The nanobody studied here covers a largely hydrophobic face of a SnoaL-like domain-containing protein from Rhodococcus, where helices, strands and loops meet and charged residues line the edge. All structures and outcomes below are computed, so every binding effect is a prediction rather than a measurement.

Target: MIGTHSITETSLGGDTERFLAFVSPEVVVEEPEFLSYGGKYQGFAGFQELFATLASKFDLAGMTVDRLVVDGDYVCAFGRVPILGGDDLVSFAERSIFENGKVTNFRVYLYDTGDLGVGRDPERLVL

Starting nanobody: QVQLVESGGGSAQPGGSLRLSCAVSGSTDNILAMGWFRQAPGKQRELVARIIRAGNSPNYADSVKGRFTISRDNGWNTVYLQSNSLKPEDSAVYYCNVVEVILSIFILEDYWGQGTQVTVSS

Here is the predicted structure of the unmutated complex.
Amino acid sequence: MIGTHSITETSLGGDTERFLAFVSPEVVVEEPEFLSYGGKYQGFAGFQELFATLASKFDLAGMTVDRLVVDGDYVCAFGRVPILGGDDLVSFAERSIFENGKVTNFRVYLYDTGDLGVGRDPERLVL
Amino acid sequence: QVQLVESGGGSAQPGGSLRLSCAVSGSTDNILAMGWFRQAPGKQRELVARIIRAGNSPNYADSVKGRFTISRDNGWNTVYLQSNSLKPEDSAVYYCNVVEVILSIFILEDYWGQGTQVTVSS
């Protein structure tokens, strides 16, 4: 039996029960600051805002996880996601920290940015 | 894909015990959690117990705390539910559940076993 994908169908409305089982309402989600949507997102409302942005930029249905690494409370997922409207893949790592069975801290790391480099502060980057 | 096979169900008297087992085949590399749900006739499926790979922390429904114990082997190939002090209200079909990370911690998929009947006489 193939299950349903939870959060891609939601304004948190798809498989909300599963999401709430593993994510703290006080979660902090961090995206790289050099992205146009970079920074910290707090709680379910912050995640909902971020998810809408991600869905507008990435083909989330084409995303894959290559490896999950677990050590104590840390879970790191390594994967790739297509940029919407093309064949380009962005390689990422997602580091989650669990407290009392729920993710409280989540940070995205990118190997390369492709077209996602919009919003950089040029004076901070030495190329 | 993972495949799940439950065993250990059956009949018990009030105050008795049963040990449920779930064998997991296929790759376990991306498993986040394993657990047990149950469904009695006319009721919704409910969580009984879950163990999450991060921190290896069990979580229990209030109705079974102190009576049921979830455990697993080191390789996450088998999950167990030791069900003690059974009550007639524990009668249900018990389903093994595995949660896999598909795309991210926010994009997960459930896998379910076929179910095993537990019947506690009234």

Numbering runs sequentially along each chain, without an antibody scheme. Substitutions are always in the binder, and the residues they touch are the target's. Each design is made from and compared with the incumbent, the best so far.

## Design 1

What happens when CDR3 takes Ile102 to Val and Phe106 to Leu? Ile102 grazes target Thr64 and Val65, while the binder's Phe106 rests against target Phe19, Val23, Phe47 and Phe106.

Predicted affinity is about unchanged, and the starting design stays. Val102 remains peripheral, and Leu106 trades target Phe19 for Val103. Leucine seems an adequate substitute for the ring on this greasy surface.

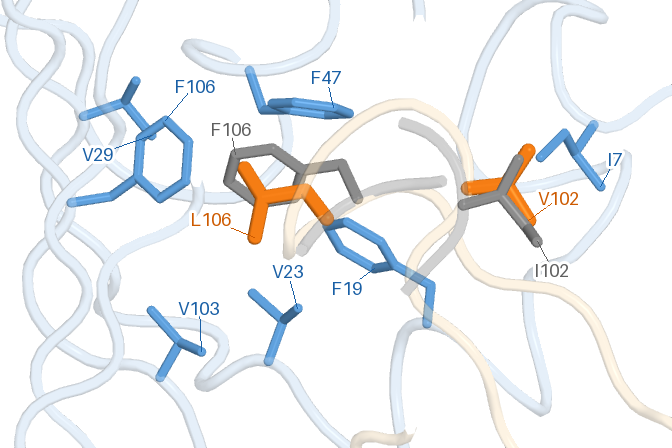
Phe106 to Leu and Ile102 to Val near target Phe19, Val23, Phe47 and Phe106, with old side chains gray, new ones orange and target residues blue. In every panel, a dashed line is a polar contact in that particular model; the text follows the consensus of the predictions, so the two can differ.

## Design 2

How do Ala54 to Thr, Phe106 to Val, Leu108 to Trp and Glu109 to Tyr fare? CDR2's Ala54 touches target Asp73 and Phe98, and binder Phe106 sits in its hydrophobic patch. Leu108 contacts Arg18 and Phe22, with a backbone hydrogen bond to Arg18, and Glu109 bonds to the Gly3 backbone.

The design ranks worse and is dropped. The binder moves: Thr54 keeps only Phe98, Val106 only Phe19 and Phe47, Trp108 turns toward His5, Thr10 and Phe19, and Tyr109 meets Thr4. Lost hydrogen bonds, including binder Gly55's to target Gly72, may explain the decline.

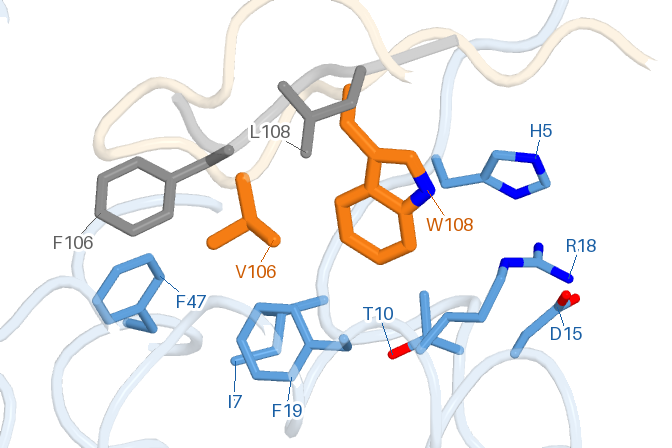
Phe106 to Val and Leu108 to Trp near target His5, Thr10, Arg18, Phe19 and Phe47.

## Design 3

What follows from Asp29 to Val, Ile52 to Tyr, Val101 to Tyr and Asp110 to Glu? Asp29 in CDR1 and Asp110 in CDR3 form salt bridges with target Arg67 and Arg18, respectively. Ile52 touches Phe22, Phe98 and Gly101, and Val101 touches Leu68.

Predicted affinity falls sharply, and the incumbent stands. The binder cannot be placed reliably. Removing a salt bridge while adding bulky rings could be responsible, but no substitution can be singled out.

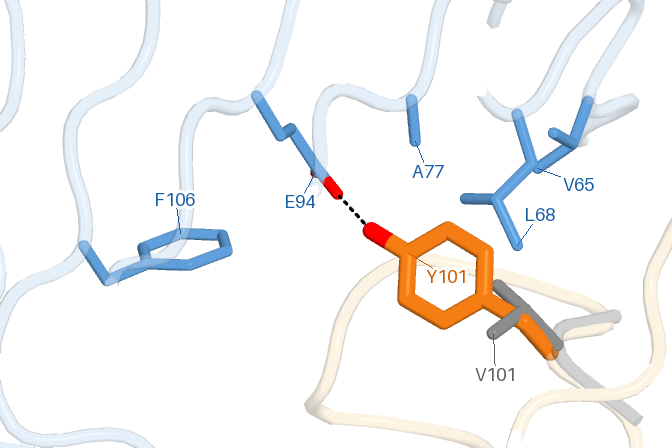
Val101 to Tyr with target Val65, Leu68 and Ala77.

## Design 4

What about Asn30 to Tyr, Ala54 to Tyr, Gly55 to Arg and Val101 to Met? Asn30 hydrogen-bonds to the backbone of target Leu68, which Val101 also touches. Ala54 lies against Asp73 and Phe98, and Gly55 makes a main-chain bond with Gly72.

This design is predicted to bind far worse and is discarded. No dependable arrangement emerges. Every replacement is larger, so crowding is a plausible cause.

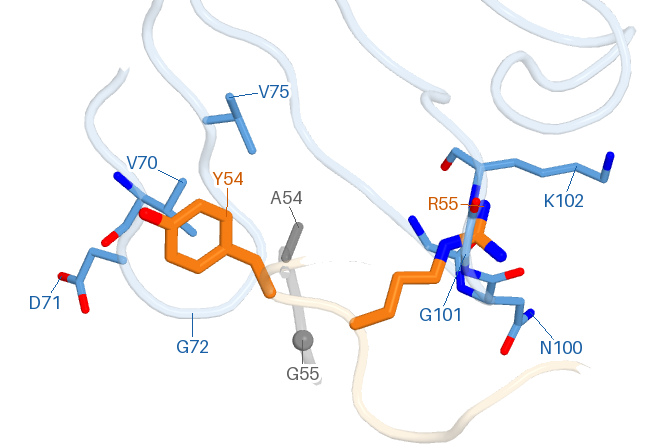
Ala54 to Tyr and Gly55 to Arg, laid onto the earlier design's pose, near target Val70, Gly72 and Asn100.

## Design 5

What do Glu109 to Asp and Tyr111 to Thr do at the end of CDR3? Glu109 bonds to the target's Gly3 backbone, while Tyr111 has no persistent partner.

The design ranks about level, so neither substitution is kept. Asp109 only brushes Arg18, and Thr111 stays unengaged. The bond to Gly3 apparently contributes little.

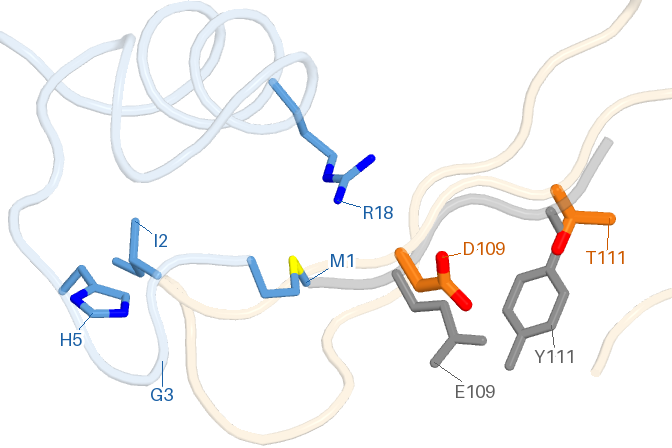
Glu109 to Asp and Tyr111 to Thr near target Gly3, His5 and Arg18.

## Design 6

How does the interface respond to Ile31 to Phe and Ile105 to Tyr? Ile31 in CDR1 skims target Leu68, and Ile105 in CDR3 contacts target Phe98, Val103 and Phe106.

Predicted affinity rises, and this becomes the incumbent. Phe31 still only skims Leu68, but Tyr105 occupies a pocket formed by target Val29, Phe47, Leu50, Leu54, Glu94 and Val108. It hydrogen-bonds to Glu31 and, through its backbone, to Glu94. Binder Ser104 gains Met63, Phe92 and a bond to Glu94, although binder Phe106 and Ile107 lose contacts. Filling the pocket probably drives the gain, though Tyr105 is not tested alone.

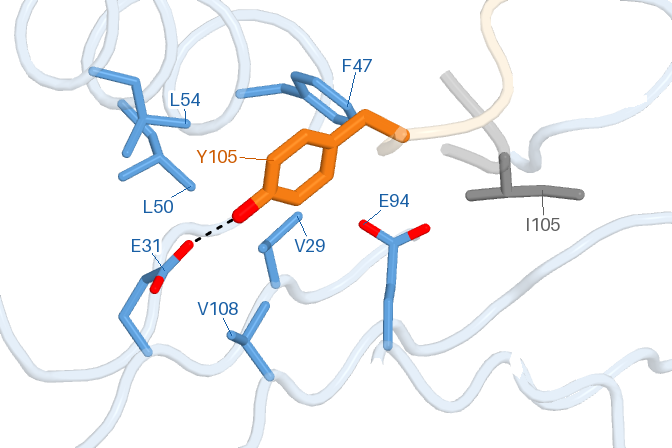
Ile105 to Tyr among target Val29, Glu31, Phe47, Leu50, Leu54 and Glu94.

## Design 7

What comes of Arg53 to His and Tyr105 to His? Arg53 in CDR2 leans on target Val70, and Tyr105 fills the pocket.

The design ranks far worse, leaving Design 6 in place. His53 retains Val70. His105 bonds to Glu94 and touches Phe47 and Leu54, but loses Val29, Leu50, Val108 and Glu31. A smaller, more polar ring likely suits these hydrophobic walls poorly.

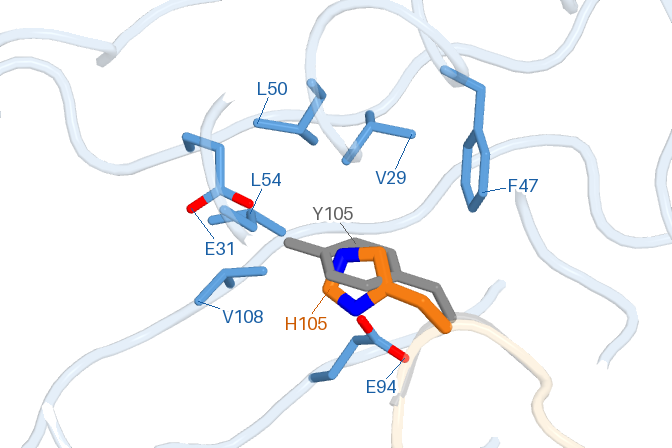
Tyr105 to His among target Val29, Phe47, Leu54 and Glu94.

## Design 8

Where do Ile52 to Val, Ser57 to Val, Leu103 to Gly and Phe106 to Leu lead? In CDR2, Ile52 contacts target Phe22, Phe98 and Gly101, while Ser57 has no steady partner. Binder Leu103 touches Met63, and binder Phe106 now meets target Ser96, Phe98, Val103 and Phe106.

Predicted affinity increases, and all four substitutions carry forward. Val52 keeps the same partners, and Val57 reaches target Asn100 and Gly101. Gly103 just grazes Met63 and Val65, while Leu106 contacts target Phe22, Val103 and Phe106. The added CDR2 contact may help, as may glycine's flexibility beside the pocket, but the effects cannot be separated.

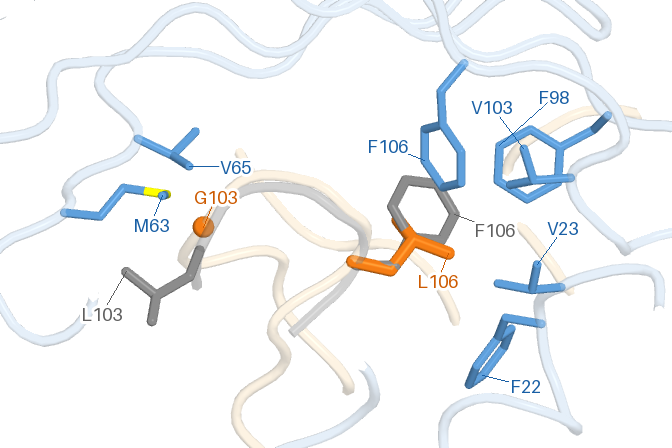
Phe106 to Leu and Leu103 to Gly near target Phe22, Met63, Val103 and Phe106.

## Design 9

What is the effect of Phe31 to Leu, Leu32 to Gln, Ser104 to His and Tyr105 to Asp? Phe31 skims target Leu68, Leu32 touches Phe22 and Phe98, Ser104 touches Met63 and Phe92, and Tyr105 holds the pocket.

Predicted affinity decreases steeply, so Design 8 stays. Leu31 and Gln32 keep their partners, and His104 adds Leu54 and Glu94. Asp105 keeps the backbone bond but, of the hydrophobic lining, only Phe47. Its negative charge sits near target Glu31 and Glu94, so repulsion and lost packing are the likely costs.

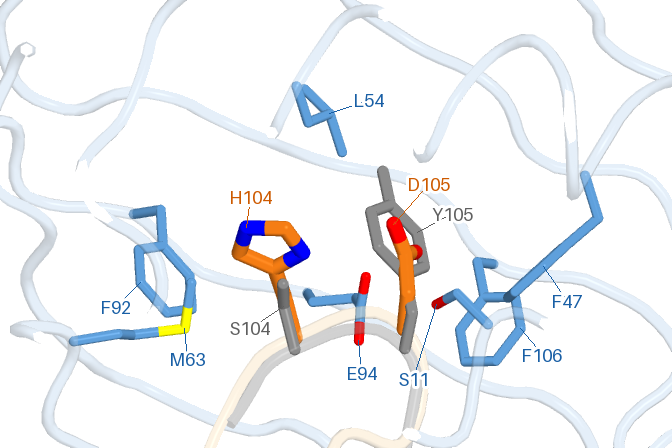
Tyr105 to Asp and Ser104 to His near target Phe47, Met63, Phe92 and Glu94.

## Design 10

How do Val52 to Arg, Gly103 to Thr, Ser104 to Leu and Leu108 to Ile perform? Val52 and Leu108 both touch target Phe22, with Val52 also on Phe98 and Gly101. Gly103 grazes Met63, and Ser104 contacts Met63 and Phe92.

The result is predicted to bind much worse and is set aside. Arg52 bonds to the backbones of target Ala21 and Gly101 but loses Phe98, and Ile108 leaves Phe22. Thr103 meets Met63 and Leu104 adds Glu94, while binder Asn30 and Leu32 lose contacts. The new bonds probably cannot offset disturbed packing around the target's phenylalanines.

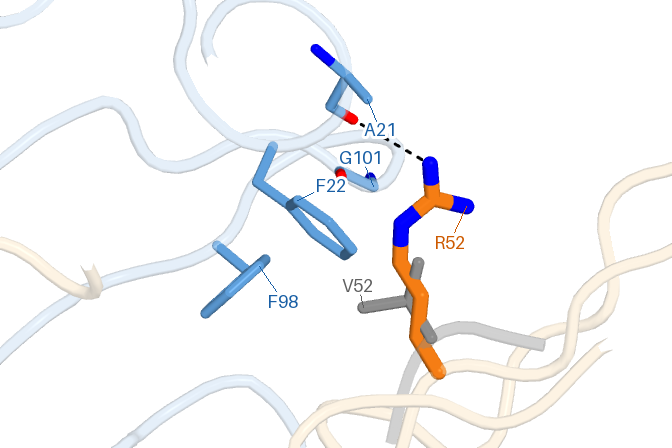
Val52 to Arg beside target Ala21, Phe22, Phe98 and Gly101.

## Design 11

What results from Gly55 to Asn, Gly103 to Tyr, Tyr105 to Arg and Ile107 to Thr? Gly55 bonds to target Gly72, Gly103 grazes Met63, Tyr105 fills the pocket, and Ile107 brushes Thr10 and Leu12.

Predicted affinity falls a long way, and the incumbent holds. The binder repositions, with Asn55 keeping the Gly72 bond, Tyr103 against Met63 and Thr107 unengaged. Arg105 forms salt bridges with target Glu31 and Glu94 but abandons the hydrophobic walls. Complementary charge seems a poor substitute for that packing, though the other substitutions may contribute.

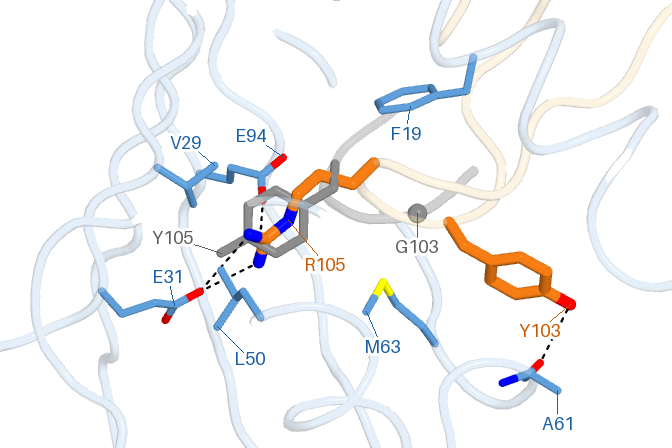
Tyr105 to Arg and Gly103 to Tyr near target Glu31, Met63 and Glu94.

## Design 12

And what of Ala33 to Arg, Val101 to Leu, Ser104 to Asp and Glu109 to Asp? Ala33 touches target Phe22, Val101 touches Leu68, Ser104 touches Met63 and Phe92, and Glu109 now lacks a stable partner.

The design ranks far below the incumbent and is dropped. The complex is too uncertain to assign contacts. Arg33 might crowd Phe22, and Asp104 might repel target Glu94.

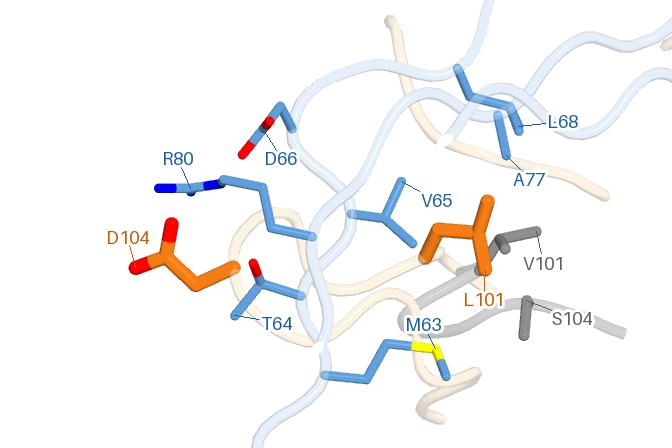
Ser104 to Asp and Val101 to Leu, laid onto the earlier design's pose, near target Met63, Val65 and Leu68.

## Design 13

What happens with Tyr105 to Leu and Ile107 to Gly? Tyr105 lines the pocket and bonds to target Glu31, while Ile107 lightly touches Thr10 and Leu12.

Predicted affinity holds about steady, and Design 8 remains. In a somewhat different orientation, Leu105 contacts target Val29, Phe47 and Phe106 and keeps the backbone bond to Glu94. Gly107 has no lasting contact. The tyrosine hydroxyl therefore appears dispensable when a hydrophobic side chain takes its place.

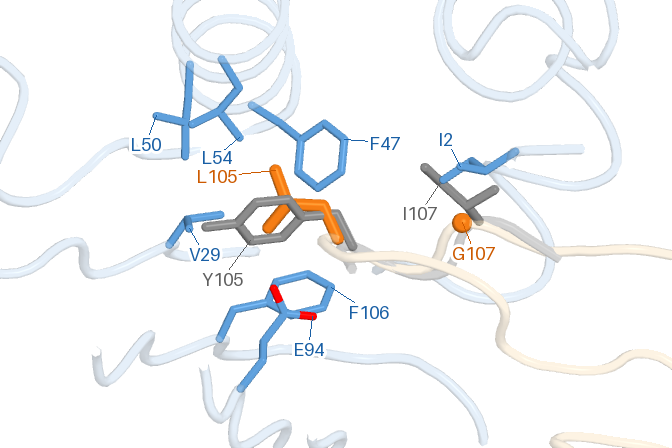
Tyr105 to Leu and Ile107 to Gly with target Val29, Phe47, Glu94 and Phe106.

## Design 14

How do Ala33 to Pro, Arg53 to Tyr, Asp110 to Glu and Tyr111 to Asn fare? Ala33 touches target Phe22, Arg53 touches Val70, Asp110 pairs with Arg18, and Tyr111 is unengaged.

This design is predicted to bind far worse and is not kept. With no trustworthy placement, contacts cannot explain the loss. Proline could distort the end of CDR1, but Asp110 to Glu also appears in Design 3, so blame remains open.

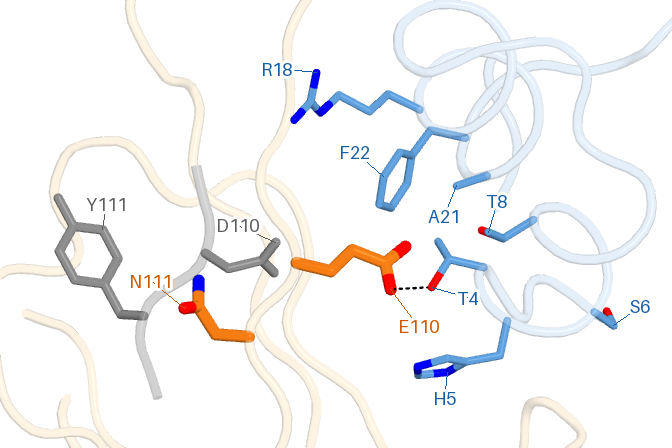
Asp110 to Glu and Tyr111 to Asn near target Arg18, Ala21 and Phe22.

## Design 15

What follows from Leu32 to Phe, Val101 to Leu, Tyr105 to Leu and Tyr111 to Lys? Leu32 contacts target Phe22 and Phe98, Val101 contacts Leu68, Tyr105 occupies the pocket, and Tyr111 has no regular partner.

The design ranks better and becomes the incumbent. Phe32 and Leu101 keep the same partners, and Lys111 remains free. Leu105 meets target Val29, Phe47, Leu50, Phe51, Leu54 and Phe106 and retains the backbone bond, while binder Ser104 regains its bond to Glu94. Larger hydrophobic side chains at 32 and 101 may fit more snugly, and Leu105 sits more fully in the pocket than in Design 13, but none earns sole credit.

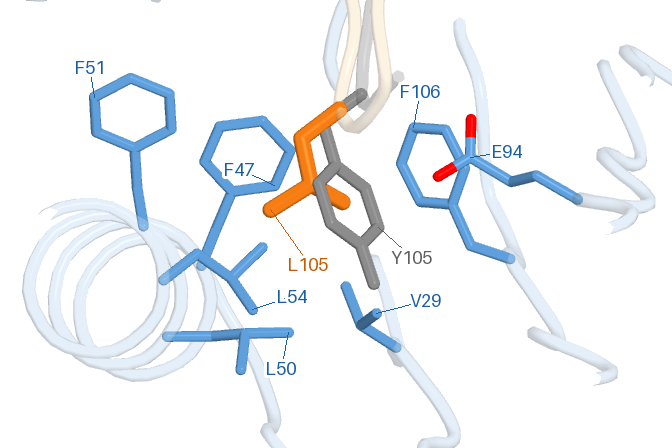
Tyr105 to Leu among target Val29, Phe47, Leu50, Phe51, Leu54 and Phe106.

## What the predictions favor

Design 15 is the best overall, with a confidently modeled interface and far better predicted binding than the start. It carries Phe31, Phe32, Val52, Val57, Leu101, Gly103, Leu105, Leu106 and Lys111.

Final nanobody: QVQLVESGGGSAQPGGSLRLSCAVSGSTDNFFAMGWFRQAPGKQRELVARIVRAGNVPNYADSVKGRFTISRDNGWNTVYLQSNSLKPEDSAVYYCNVVELIGSLLILEDKWGQGTQVTVSS

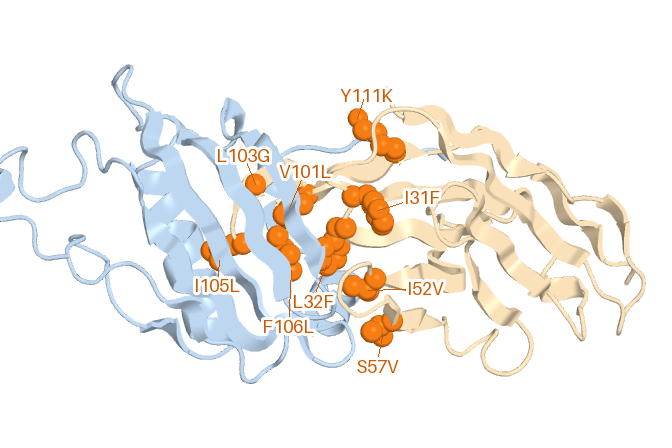
The whole final complex, with the target pale blue, the binder pale orange and side chains that differ from the start as orange spheres.

The predictions favor leucine or tyrosine at binder position 105, filling the pocket around target Val29, Phe47, Leu50 and Leu54, with a backbone bond and neighboring Ser104 engaging target Glu94. They also favor hydrophobic cover over target Phe22 and Phe98 from binder Phe32, Val52, Ala54 and Leu108. Around these, binder Leu101 rests on Leu68, Val57 on Asn100 and Gly101, and Ile107 on Ile7, Phe51 and Leu60. The best design keeps polar anchors from binder Asn30 and Gly55 to the target backbone, and salt bridges from Asp110 to target Arg18 and Arg50 to target Glu17. Positions 109 and 111 appear tolerant.

Although these substitutions are only seen in combination, the predictions argue against histidine or charged side chains at 105, bulky residues at 52, 54 and 55, and arginine or proline at 33.